Nanobody substitutions against ComG operon protein 5

The target is ComG operon protein 5 from Planococcus, possibly a single domain of it. The site lies on its strands and adjoining loops.

Target sequence: MLSLSMFFIVFGTLLPTFQYTQQAMHLKKEKMVAFETMHEGAKQIASGTVSGQRTVDGTLYRWEFSGDLCVSYENYRGEHETVCLN

Starting nanobody: QVQLQESGGGLVQPGGSLRLSCAASGLISDVNSTSWYRQAPGKERELVATTRSISGSTQYADSVKGRFTISRDNAKNTVSLQMNSLKPEDTAVYYCNLREFVGLDLEDYWGQGTQVTVSS

Numbering is sequential along each chain, not an antibody scheme. The site spans target T55 to H80. All structures and binding effects are computed estimates awaiting experimental confirmation. Each mutant is compared with the template, the best design so far, initially the starting nanobody, which has no reliable pose.

The first mutant carries S55D in CDR2; the predicted verdict is detrimental. Neither the serine nor the aspartate version docks convincingly, so contacts offer no explanation.

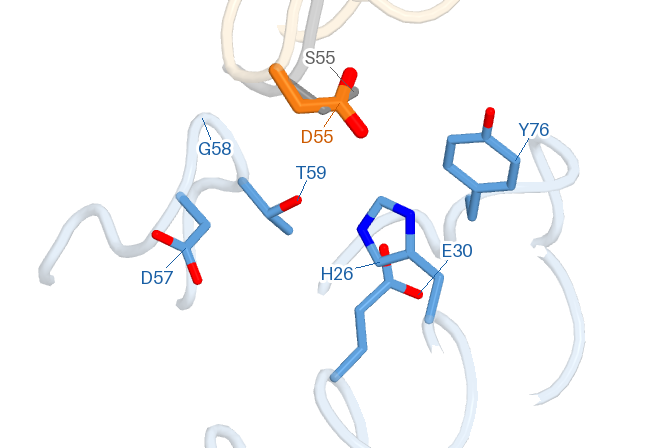
S55D near target D57, G58 and T59, with the old binder laid onto the new pose (old side chain gray, new orange, target blue). Dashes in these pictures mark polar contacts in a single prediction; the text follows the consensus of the predictions, so the two can differ.

Consider R99H with F101I in CDR3. Predicted affinity falls. A positive charge and an aromatic ring are exchanged together, but the pose remains too uncertain to interpret.

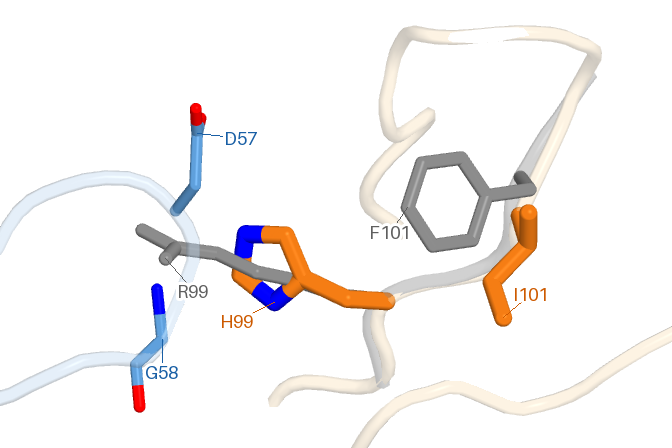
R99H and F101I near target D57 and G58, with the old binder laid onto the new pose.

What I54A in CDR2 produces is tighter predicted binding. A credible pose appears, with the alanine against target T55. Perhaps the branched isoleucine is too bulky here. This mutant becomes the template.

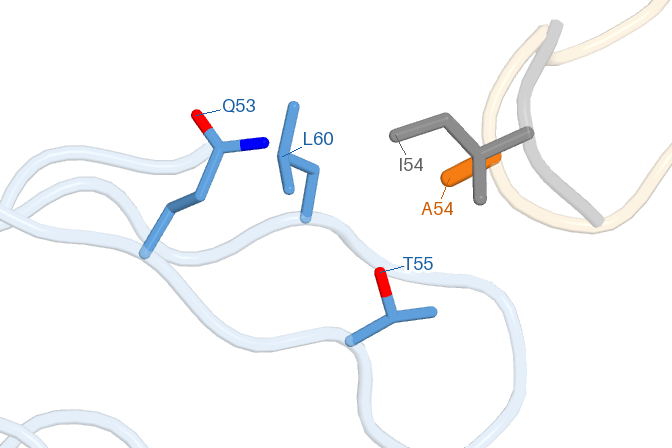
I54A with target Q53, T55 and L60.

Once L106T is made in CDR3, the binder is expected to grip far more loosely. The leucine rests against target E74 and H80; with the shorter, more polar threonine, the pose becomes unreliable.

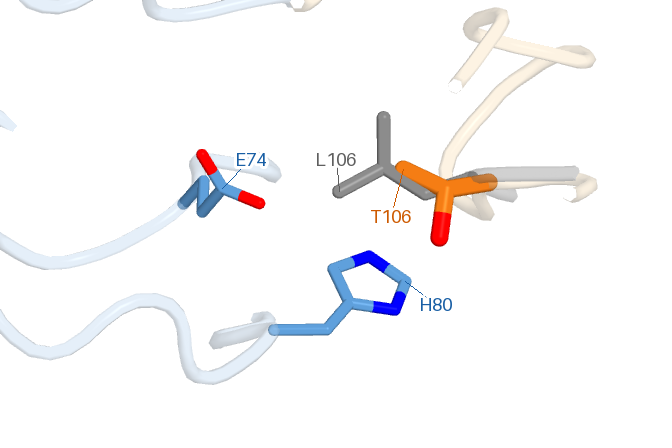
L106T laid onto the earlier pose, with target E74 and H80.

For L104N with L106S, both in CDR3, the predicted verdict is strongly detrimental. Binder L104 lies against target R62, W63, E64, C70 and S72, with backbone hydrogen bonds to S72 and H80. Making both leucines polar removes hydrophobic surface, and no dependable pose remains. Changing 106 alone can do that, so the cost at 104 is unknown.

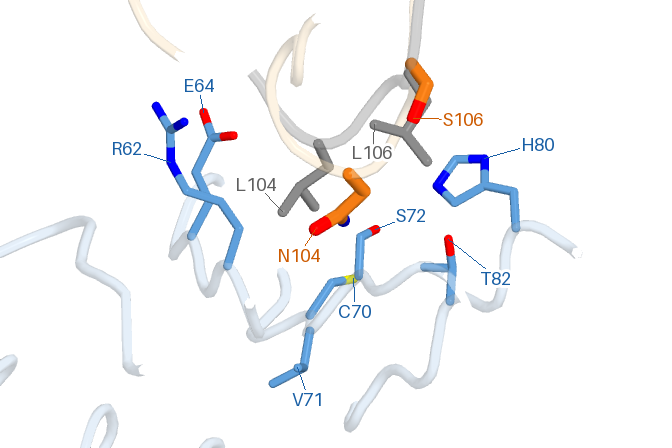
L104N and L106S laid onto the earlier pose, with target R62, E64, C70, S72 and H80.

Consider F101W in CDR3. Predicted affinity rises. Both rings contact target L60, R62 and S72, but the larger indole probably covers them better. Binder S33 gains a hydrogen bond to target E74, binder R52 loses one to that residue's backbone, and binder A54 shifts from target T55 to L60. W101 is kept.

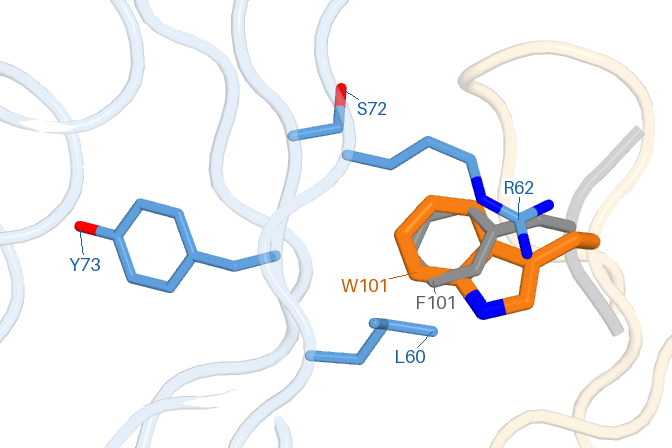
F101W with target L60, R62, S72 and Y73.

What S33T in CDR1 and S55D in CDR2 produce together is tighter modelled binding. Threonine retains the hydrogen bond to target E74 and adds packing, plausibly through its methyl group. Aspartate retains the hydrogen bond to the target G58 backbone but loses packing there. Binder R52 now meets target G58, and binder A54 returns to target T55. Both substitutions are kept; the earlier S55D result, on a different template, cannot apportion the gain.

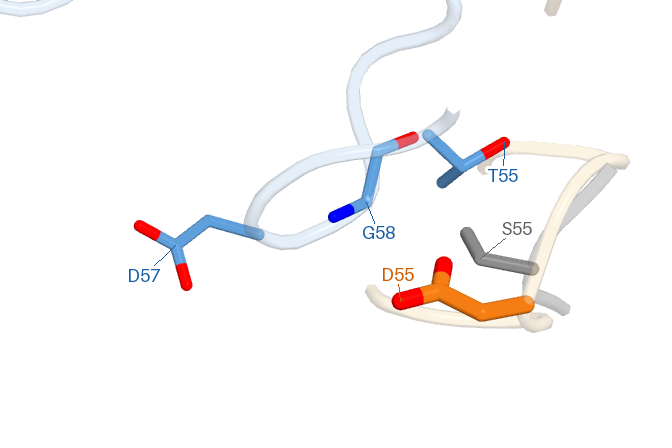
S55D with target T55, D57 and G58.

Once R52L in CDR2 and R99K in CDR3 are made, the binder is expected to grip more tightly. Leucine extends the contact from target G58 to T59, perhaps suiting this uncharged patch better. Lysine preserves the packing and salt bridge with target E74 but loses arginine's hydrogen bond to the target G78 backbone. Binder A54 loosens from target T55. The pair enters the template, their contributions unresolved.

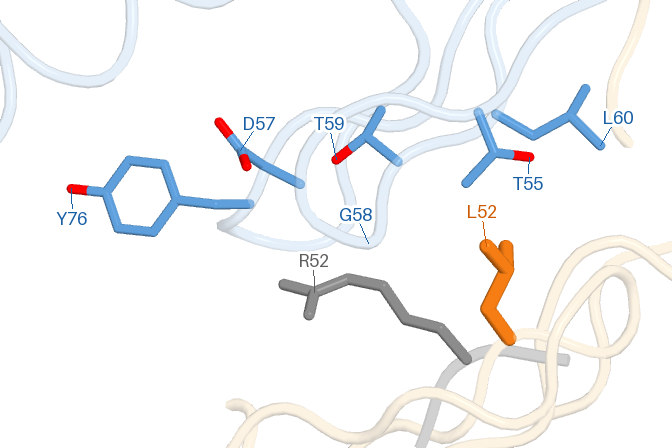
R52L with target G58, T59 and L60.

For L106F, the predicted verdict is detrimental. The ring still meets target E74 and H80, but binder D30 loses its salt bridge to target R62, and binder N32 and T33 lose their hydrogen bonds to target E74. The extra bulk may shift the nanobody, and new contacts with target T55, D57 and R62 apparently do not compensate.

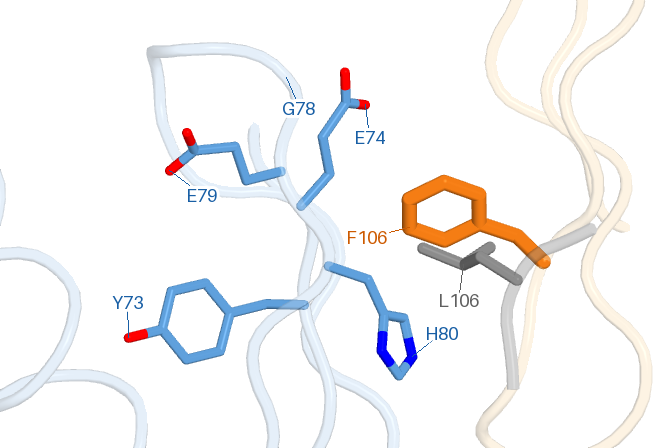
L106F with target Y73, E74 and H80.

Consider L106T on the present template. Predicted affinity drops sharply. The leucine's contacts with target E74 and H80 again give way to an uncertain pose, despite the substitutions accumulated elsewhere.

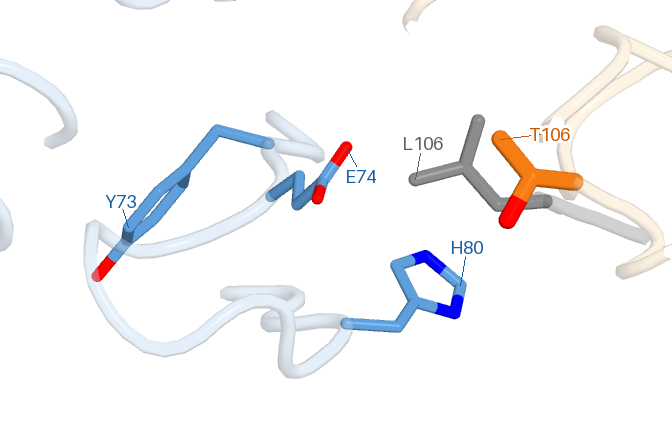
L106T laid onto the earlier pose, with target Y73, E74 and H80.

What A54L produces is much weaker predicted binding. Alanine only grazes target T55 and L60; leucine adds just a glancing contact with target Q53, while binder L52 loses its packing on target T59. As with isoleucine, bulk here seems to hinder the loop's fit.

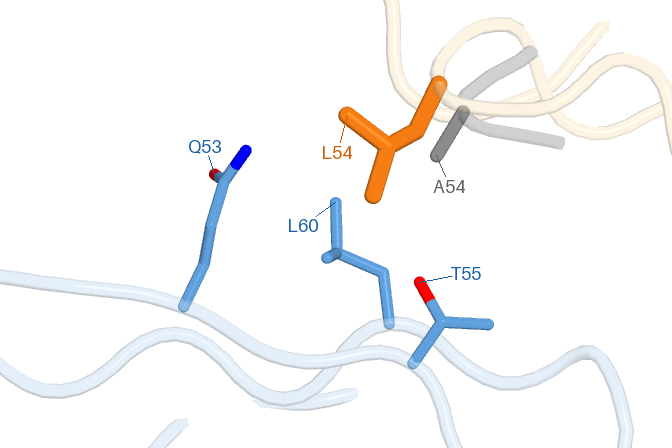
A54L with target Q53, T55 and L60.

Once D55S and W101D are made, the binder is expected to grip far more loosely. Binder D55 only brushes target T55, whereas W101 covers target L60, R62 and S72. The mutant has no reliable pose. Trading the ring for a small carboxylate is the likelier cause, though it is not isolated.

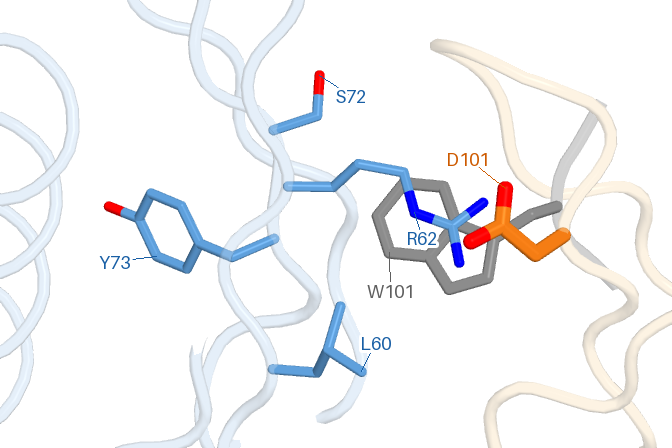
W101D laid onto the earlier pose, with target L60, R62 and S72.

For D30N in CDR1 with G103N in CDR3, the predicted verdict is detrimental. Neutral N30 scarcely reaches target R62, where aspartate forms a salt bridge. N103 makes a backbone hydrogen bond to that arginine, which glycine only skims. The lost charge pair may outweigh this new bond.

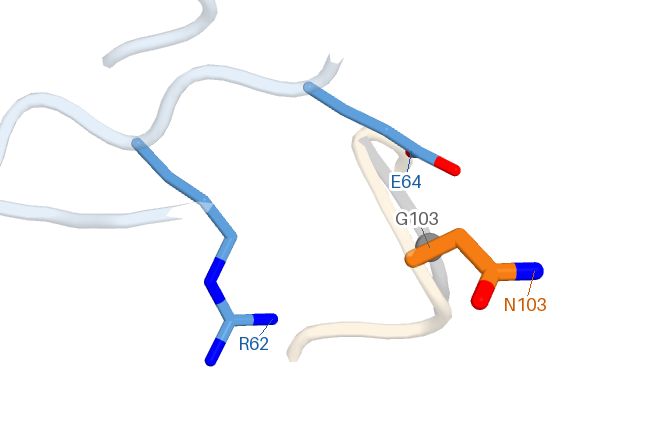
G103N with target R62 and E64.

Consider S57G in CDR2 with L106M. Predicted affinity falls steeply. The serine has only slight contact with target G58, while the leucine sits against target E74 and H80; the mutant's pose is uncertain. Methionine may fit less snugly, or glycine may loosen CDR2.

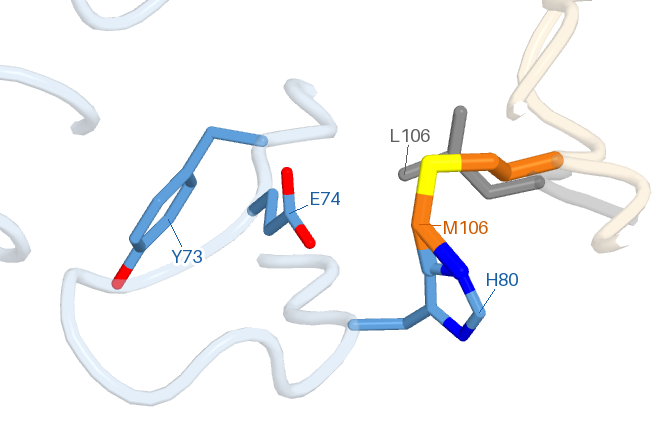
L106M with target Y73, E74 and H80.

What G103H and L106Y produce is much weaker modelled binding. Histidine adds a backbone hydrogen bond to target R62 and a hydrogen bond to target E64, and tyrosine keeps contact with target E74 and H80. Packing also grows at target T55 and G58. Yet binder D30, N32 and T33 lose the same polar contacts as with L106F, suggesting that a ring at 106 displaces CDR1, although H103 may contribute.

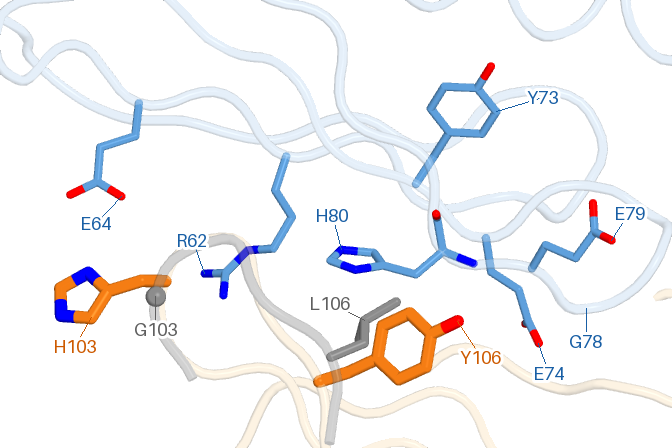
G103H and L106Y with target R62, E64, E74 and H80.

Once D30R is made, the binder is expected to grip far more loosely. The salt bridge partner of target R62 becomes a like charge, and no convincing pose survives, consistent with repulsion.

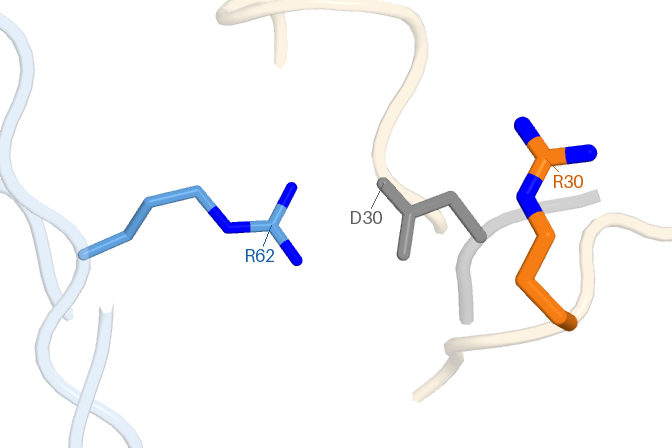
D30R laid onto the earlier pose, with target R62.

For S57T, the predicted verdict is inconsequential. Threonine turns a faint touch on target G58 into packing, evidently too peripheral to matter. The template keeps serine.

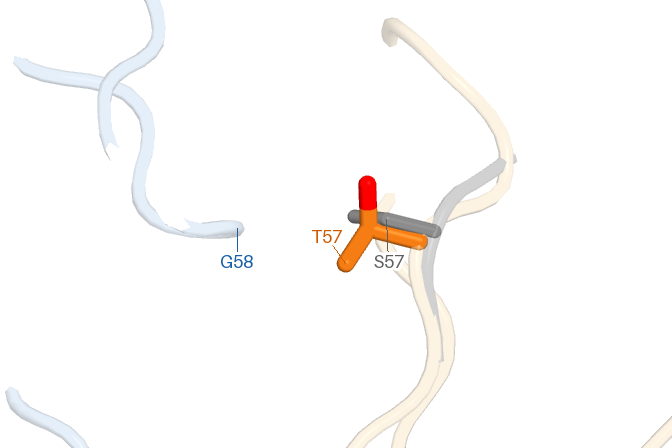
S57T with target G58.

Consider W101E with D105Y in CDR3. Predicted affinity is greatly lowered. Binder D105 hardly contacts target H80, whereas W101 lies across target L60, R62 and S72. The pose becomes unreliable, as with W101D. An acid seems a poor replacement for the ring even beside an arginine, though the tyrosine's share is unknown.

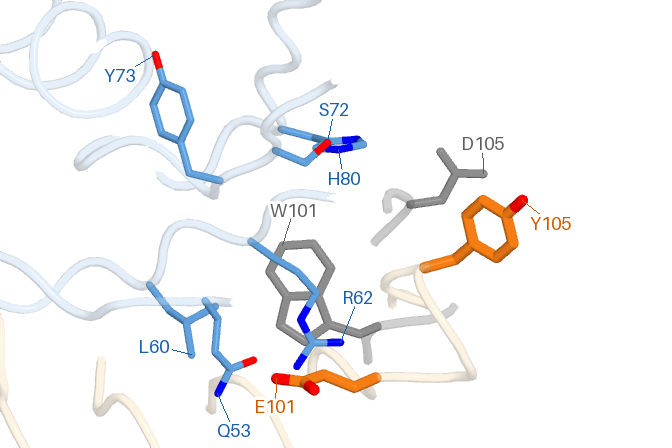
W101E and D105Y laid onto the earlier pose, with target L60, R62, S72 and H80.

The best design carries S33T, R52L, I54A, S55D, R99K and F101W. It has a confidently modelled interface and is predicted to bind far better than the start.

Final nanobody: QVQLQESGGGLVQPGGSLRLSCAASGLISDVNTTSWYRQAPGKERELVATTLSADGSTQYADSVKGRFTISRDNAKNTVSLQMNSLKPEDTAVYYCNLKEWVGLDLEDYWGQGTQVTVSS

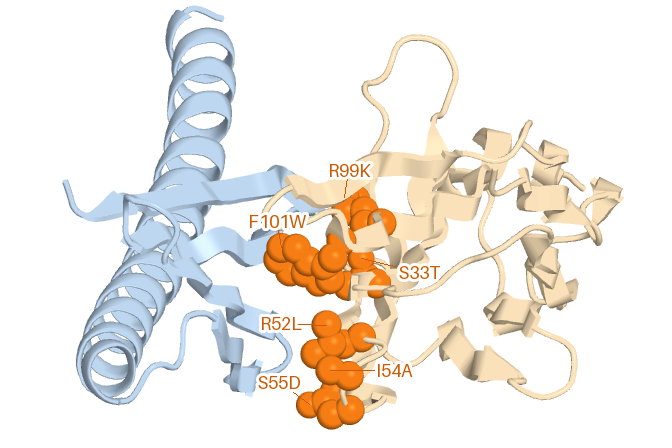
The final complex, target pale blue and binder pale orange, with substituted side chains as orange spheres.

Against this target, the predictions favor hydrophobic CDR3 side chains: tryptophan at 101 over target L60, R62 and S72, leucine at 104 on the strands with its backbone hydrogen bonded, and leucine at 106 against target E74 and H80. Around these, they favor an acid at binder 30 for target R62, and a positive charge at 99 plus hydrogen bonding N32 and T33 for target E74. Binder 54 is best small, with binder L52 against target G58 and T59; framework L47, never varied, contacts target R77. They disfavor bulk at 54, a positive charge at 30, polar or aromatic replacements at 106 and, from paired substitutions only, acids at 101. Added contacts do not appear to repay losing the polar links to target R62 and E74.